# Reading a nanobody's interface with NapD, substitution by substitution

The starting design is a 125-residue nanobody (VHH), modelled with all three CDR loops against the strands of the chaperone NapD from Azospirillaceae. The structures here are predicted, and every binding verdict is computed from them, with nothing measured.

Target: MTAPPTRPDTAAGELHIASLLVQVRPDREAAVRTALAAMPGTEIALQERAKMVVTLEGPDEGWIAGRMSDIQHLDGVLAALLVFHHAGPAEAGAI

Starting nanobody: QVQLVESGGGSVQAGGSLRLSCAASGSTFRIYQMGWFRQAPGKEREGVAALIRSGGSTYYANSVKGRFTVSLDNAKNTVYLQMNSLKPEDTALYYCAAARYIFNVKPDEDAADYWGQGTQVTVSA

Folding the sequences together gives this model.
Amino acid sequence: MTAPPTRPDTAAGELHIASLLVQVRPDREAAVRTALAAMPGTEIALQERAKMVVTLEGPDEGWIAGRMSDIQHLDGVLAALLVFHHAGPAEAGAI
Amino acid sequence: QVQLVESGGGSVQAGGSLRLSCAASGSTFRIYQMGWFRQAPGKEREGVAALIRSGGSTYYANSVKGRFTVSLDNAKNTVYLQMNSLKPEDTALYYCAAARYIFNVKPDEDAADYWGQGTQVTVSA
């Protein structure tokens, strides 16, 4: 989908949710956590030692891809793999 | 922290209906998937139905498709399970579960971060 994003400032926009598996160098865990905490729309949902499940929440697929790239390029990140991606209406429930 | 409180369980004759509710409280901003599992005596716990908070995808186990409907009231942070045409094999302890991440629309028991205490559903012949 290359259409313009629905933008954060529209009520009818989309919400994209992604889950990443992120592997970090053991000696860089704290630094990577700090860097991820500074990224909007990004949360560590689970961490087991040097492995993290990171969730992304953003307005479109391009945003998700850009944030994945940002994470992959963090010093200490060995891999960042997309394992789930969902797009739906920003305010709608399942019904 | 998120707390899940189920309600609506009970006893009903086969063919009857029940509606389960699961009220979520606490910091629910990061809950992306909510759903229902059930466990009958002597059986493994199984996913029954689930939905993604931002709309769209729902999941139903094959055994309940067409009879059960999952829904979400975002304003109340409450997920419902409408159970129609109940059968004795639906007898189980039903659990509400919530996940801060999603690997599949089918709910993954190991990925669920928060669990309710369960509500009993008993369907008599």

Residues are numbered sequentially along each chain, without an antibody numbering scheme. In CDR1, Arg30 forms a salt bridge with NapD's Glu43, and Tyr32 hydrogen-bonds to its Glu57. CDR2 meets the target's Leu15, Glu57, Phe84 and His86. CDR3 lays Tyr101, Ile102 and Phe103 across a largely hydrophobic surface that includes NapD's Leu21, Leu46, Val53 and Phe84.

Each mutant is built on and compared with the best design so far, called the template.

## 1. With I102V/F103A, is binding tightened or loosened?

Loosened greatly, by the look of the prediction, which finds no reliable pose. In the template, Ile102 rests on NapD's Phe84, while Phe103 covers its Ser19, Leu21, Val53 and Val83. Both substitutions remove hydrophobic bulk, and alanine gives up a whole ring, which may leave this patch underfilled.

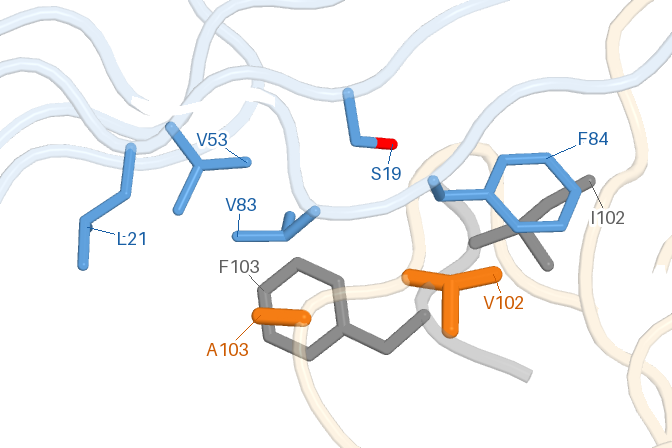
I102V/F103A beside NapD's Ser19, Leu21, Val53, Val83 and Phe84, with old side chains gray, new ones orange and target residues blue. These views use one predicted model apiece and draw its polar contacts as dashes; the text goes by what most predictions agree on, which may be fewer bonds.

## 2. Would I regret ordering R30M/Y32H?

Probably: predicted binding is far worse, and the model cannot place the nanobody with confidence. Methionine lacks the charge for Arg30's salt bridge to NapD's Glu43, and histidine may be too short to reach its Glu57 as Tyr32 does. Either loss could be responsible.

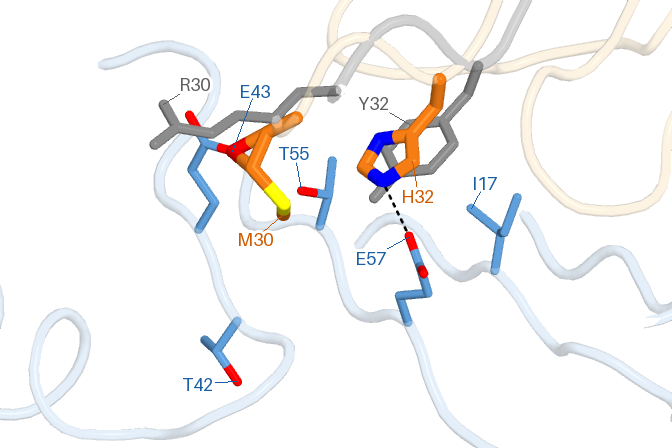
R30M/Y32H near NapD's Ile17, Glu43, Thr55 and Glu57.

## 3. Is S54H/F103L a stronger or weaker binder than the template?

Stronger, as modelled, so it becomes the template. Like the serine before it, His54 touches NapD's Leu15 and hydrogen-bonds with His86, but it also reaches the target's Ile17 and Pro89 backbone. The binder's Gly56 adds a backbone hydrogen bond to His86.

In CDR3, Leu103 only skims the surface that phenylalanine covered, and Val105 leaves NapD's Phe84. That suggests the gain comes from CDR2, though neither substitution is tested alone.

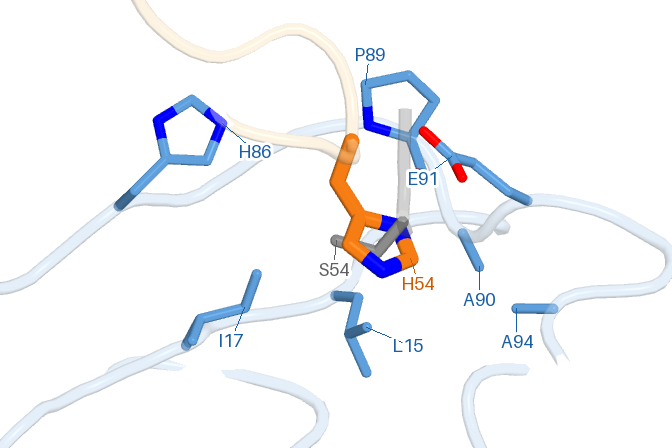
S54H among NapD's Leu15, Ile17, His86 and Pro89.

## 4. Does T28P/G55T improve binding, or is it a liability?

It is a serious predicted liability, leaving no dependable pose. The template's Thr28 just brushes NapD's Ile95, and Gly55 its His86 and Pro89, so little direct contact is at stake. Proline restricts the backbone and threonine removes glycine's freedom to turn, so either might distort its loop.

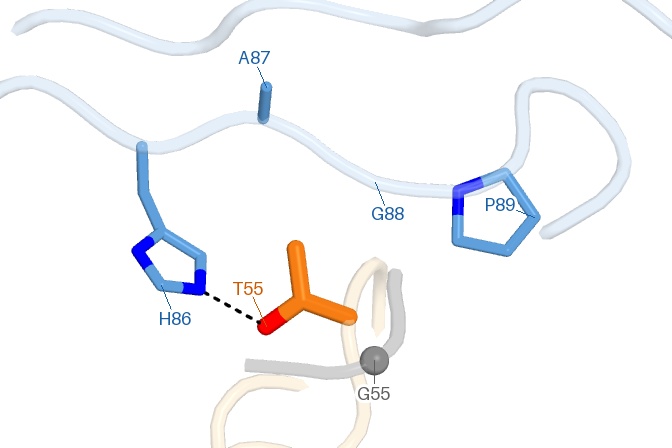
G55T beside NapD's His86, Ala87, Gly88 and Pro89.

## 5. Does I52Y/I102W tighten or loosen binding?

The model says it loosens it sharply, and settles on no convincing complex. Both isoleucines lie against NapD's Phe84, and Ile102's backbone hydrogen-bonds to its Ser19. Two large aromatics may crowd a spot that compact side chains already fill.

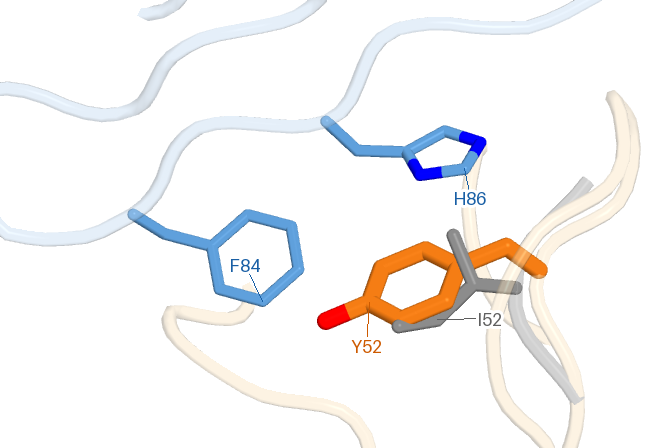
I52Y laid onto the earlier design's pose, near NapD's Phe84 and His86.

## 6. Is G55D/R100Y an order I'd regret?

Probably, since predicted binding falls steeply and the pose becomes uncertain. Arg100 lies against NapD's Ala45 and hydrogen-bonds to its backbone, which a rigid tyrosine may not manage. This is also another unfavorable mutant that replaces the binder's Gly55, though again with a second substitution alongside.

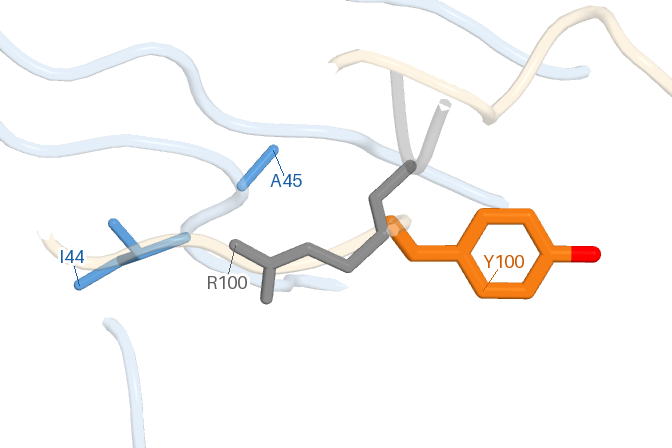
R100Y next to NapD's Ile44 and Ala45.

## 7. Does S27L make a stronger or weaker binder?

Much weaker, in the prediction, with no trustworthy placement on the target. Ser27 has no consistent contact with NapD, so the contacts don't explain this. An effect on the shape of CDR1 is one possibility.

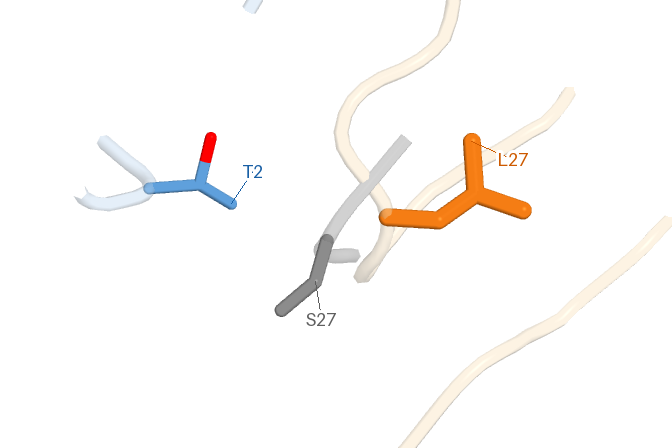
S27L laid onto the earlier design's pose, near NapD's Thr2.

## 8. Is G26T/Y32F an improvement or a liability?

A large liability, as computed. Binder position 26 stays clear of the target either way. Tyr32 lies against NapD's Ile17 and Glu57 and hydrogen-bonds to the latter, whereas Phe32, lacking the hydroxyl, rests on its Thr55.

The pose shifts, and Gly56 loses its bond to the target's His86, although Arg30 gains a salt bridge to Glu57. The hydroxyl may help hold the nanobody in register, but G26T could also contribute.

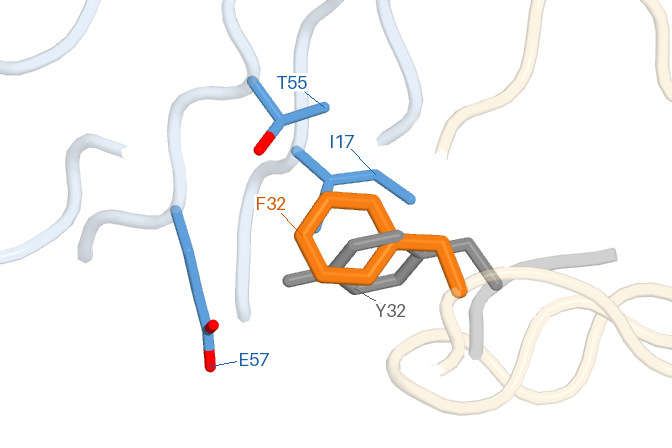
Y32F with NapD's Ile17, Thr55 and Glu57.

## 9. With H54G/D113N, is binding tighter or looser?

Looser, by the look of the model. Binder position 113 makes no lasting target contact before or after. Gly54 gives up histidine's contacts with NapD's Leu15, Ile17 and His86, and merely grazes its Pro89 and Ala92. The nanobody shifts, and a salt bridge from Arg53 to the target's Glu57 does not compensate. Losing the histidine is the likelier cause.

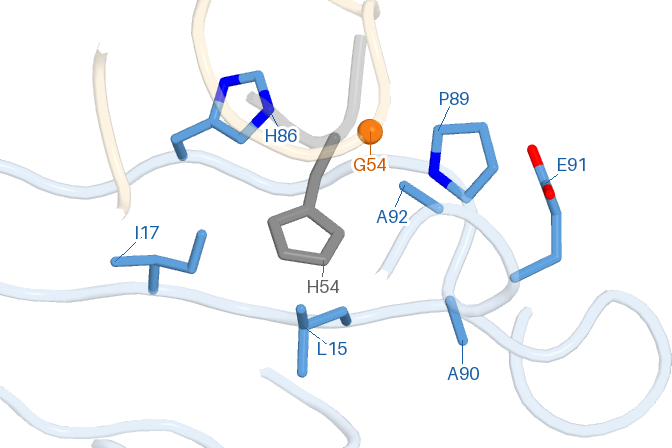
H54G near NapD's Leu15, Ile17, His86, Pro89 and Ala92.

## 10. Would I regret ordering R53L?

No, it improves predicted binding and becomes the template. Arg53 forms a salt bridge with NapD's Glu57 in the starting design, but since S54H/F103L it makes only glancing contacts. Leu53 is similarly peripheral, brushing the target's His86 and Ala92.

The new contacts belong to the binder's Arg30, which now lies against NapD's Glu57 and hydrogen-bonds to its Thr55 and Gly41 backbone. Removing an underused positive charge may let Arg30 settle there.

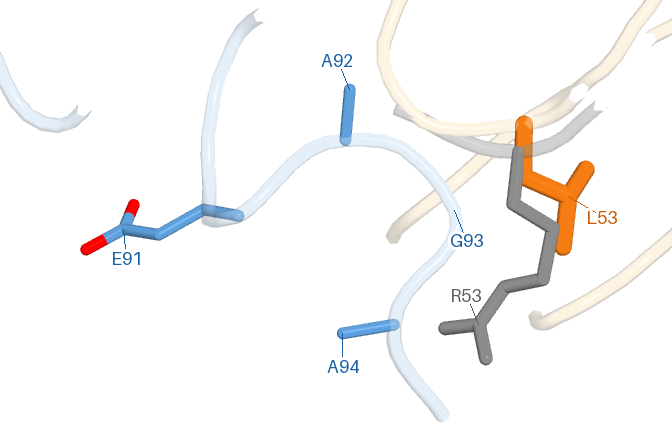
R53L beside NapD's Glu91, Ala92, Gly93 and Ala94.

## 11. Is Y101F/I102V stronger or weaker than the template?

Stronger in the prediction, and both substitutions carry forward. Phe101 keeps tyrosine's contacts with NapD's Ala45, Leu46 and Val53. Val102 keeps the backbone bond to its Ser19 and the contact with Phe84.

Unchanged contacts don't explain the gain, though a hydrophobic patch may prefer a ring without a hydroxyl. Valine's acceptance here also points to F103A as the likelier problem in the first mutant.

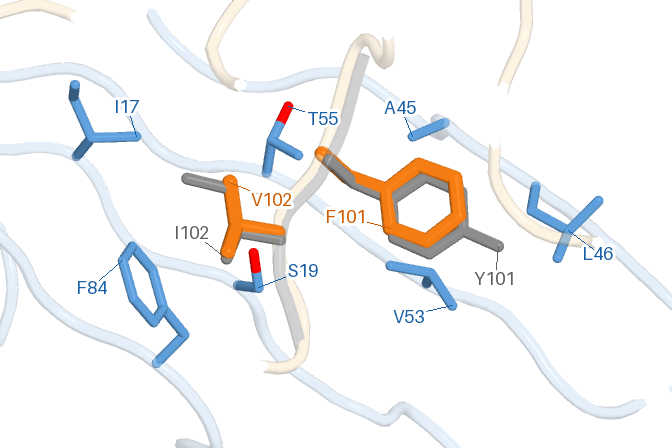
Y101F/I102V against NapD's Ser19, Ala45, Leu46, Val53 and Phe84.

## 12. Does I52L/H54G help binding or hurt it?

It hurts predicted binding badly. Leu52 retains isoleucine's contacts with NapD's Phe84 and His86. In this template, though, His54 touches the target's Leu15, Ala90 and Ala92 and hydrogen-bonds with its His86, Pro89, Ala90 and Gly93, partly through its own backbone. Glycine keeps only faint contacts, and Arg30 loses its bond to NapD's Thr55. Together with the ninth mutant, this suggests that histidine anchors the target's C-terminal loop.

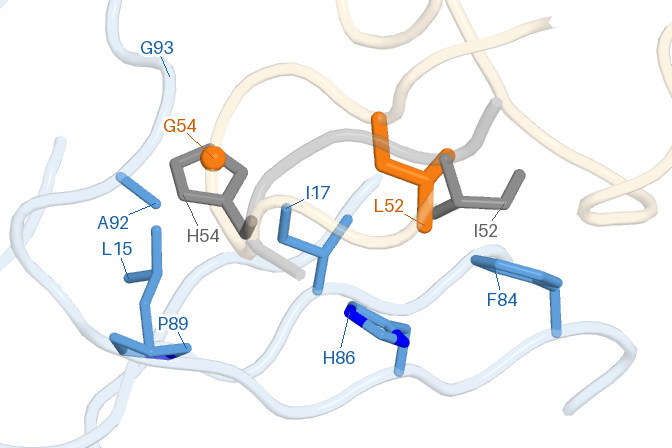
I52L/H54G with NapD's Leu15, Phe84, His86, Pro89 and Gly93.

## 13. Is binding tightened or loosened by L51I/L53W?

Loosened a great deal, the model suggests. Binder position 51 stays off the target, and Trp53, like the leucine, hardly meets it. But neighboring His54 loses its bond to NapD's Pro89 and its side-chain contact with Ala90, while Arg30 lets go of the target's Thr55. The bulky indole may disturb these neighbors, although L51I could also reshape CDR2.

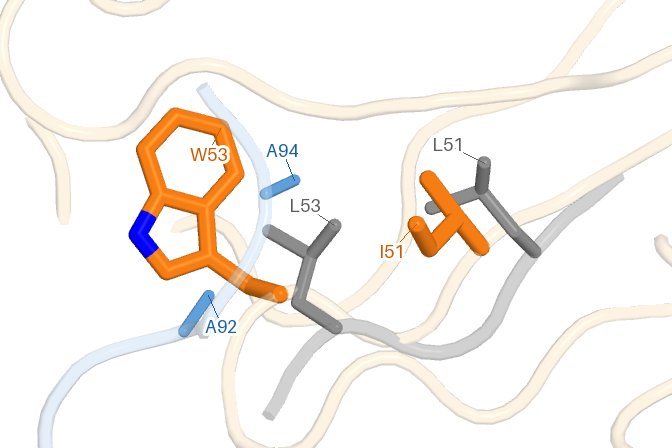
L51I/L53W near NapD's Ala92 and Ala94.

## 14. Is R30H something I'd regret ordering?

Probably; predicted binding gets much worse. Arg30 lies along NapD's Glu43 and Glu57 while hydrogen-bonding to its Gly41 backbone and Thr55. His30 keeps only the Glu43 contact. Shorter and mostly uncharged, histidine seems unable to span this acidic patch, consistent with the earlier mutant carrying R30M.

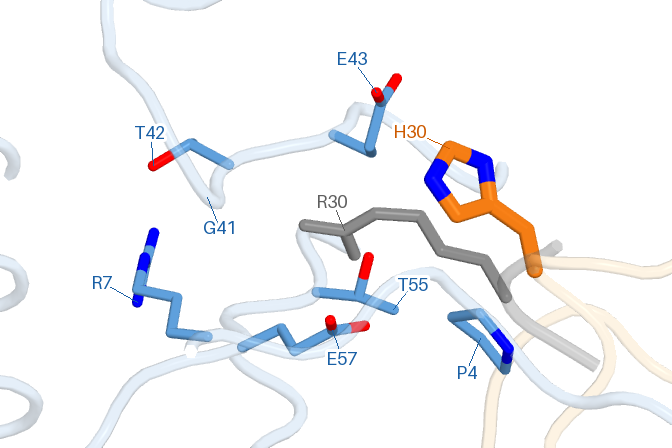
R30H among NapD's Gly41, Glu43, Thr55 and Glu57.

## 15. Is F29R a stronger or weaker binder?

Neither: it is predicted to be about on par, and the template stays. Phe29 only grazes NapD's Glu43, whereas Arg29 forms a salt bridge with its Glu57. That glutamate already has the binder's Arg30 and Tyr32 as partners, so another may add little once the cost of shedding water is paid.

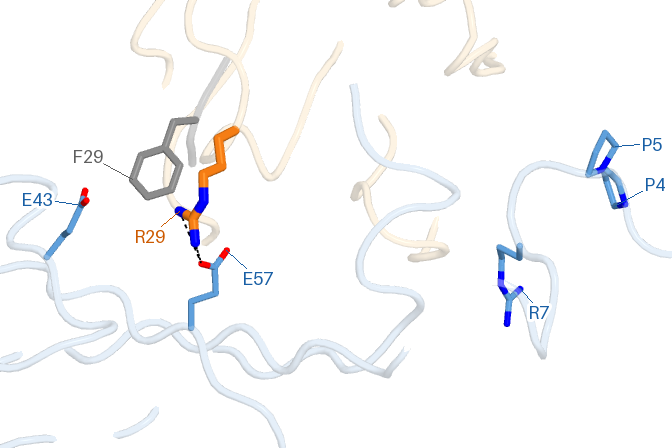
F29R near NapD's Arg7, Glu43 and Glu57.

## 16. Does Y32W improve binding, or is it a liability?

It is a major liability in the prediction. Trp32 keeps tyrosine's contact with NapD's Ile17 and the hydrogen bond to its Glu57, and adds the target's Leu15 and His86. The binder's Arg100 even gains a salt bridge to NapD's Glu43. Arg30, however, loses its bond to the target's Thr55. The larger ring may unsettle that arrangement, but the contacts hardly account for so large a drop.

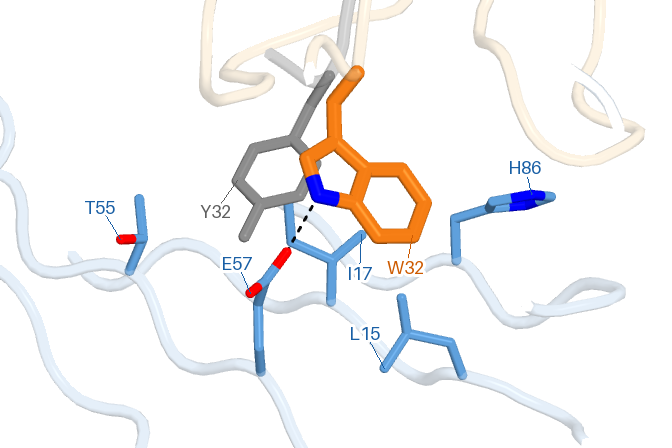
Y32W against NapD's Leu15, Ile17, Thr55, Glu57 and His86.

## What NapD wants from a binder

The best design overall is the eleventh mutant, carrying R53L/S54H/Y101F/I102V/F103L. Its interface is modelled with confidence, and its predicted binding is far better than the starting design's.

Final nanobody: QVQLVESGGGSVQAGGSLRLSCAASGSTFRIYQMGWFRQAPGKEREGVAALILHGGSTYYANSVKGRFTVSLDNAKNTVYLQMNSLKPEDTALYYCAAARFVLNVKPDEDAADYWGQGTQVTVSA

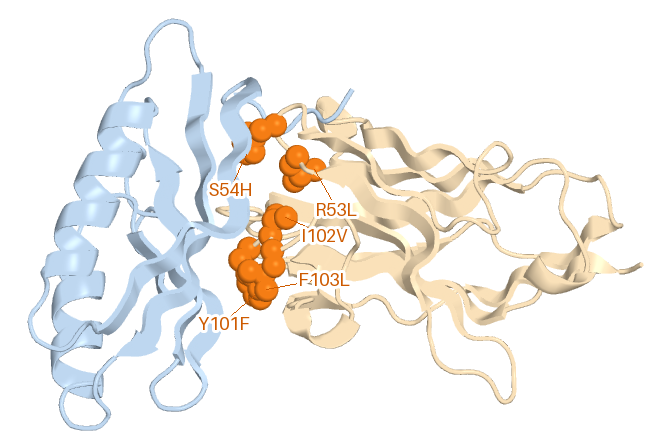
The final complex, with NapD pale blue, the nanobody pale orange and side chains that differ from the start as orange spheres.

In CDR1, the predictions favor a long, positive Arg30 spanning NapD's Gly41, Glu43, Thr55 and Glu57. Beside it they favor Tyr32, which pairs a moderately sized ring with a hydroxyl for the target's Glu57.

In CDR2, they favor a compact, hydrophobic Ile52 on NapD's Phe84 and His86, a modest uncharged side chain at 53, and His54 to engage the target's Leu15 and C-terminal loop. The backbone of Gly56 bonds to NapD's His86, while framework residues Leu72 and Asn74 also rest on that loop.

In CDR3, they favor Phe101 on the target's Ala45, Leu46 and Val53, and a small branched residue at 102 that touches its Phe84 and keeps the backbone bond to Ser19. Leucine suffices at 103.

The predictions argue against histidine at 30, tryptophan at 32 and leucine at 27, each tested alone. On evidence from paired substitutions, they also discourage glycine at 54, alanine at 103, replacing Gly55, and large aromatics at 52, 53 or 102. Extra contacts alone do not ensure better predicted binding, and every improved mutant keeps Arg30, Tyr32 and His54 together.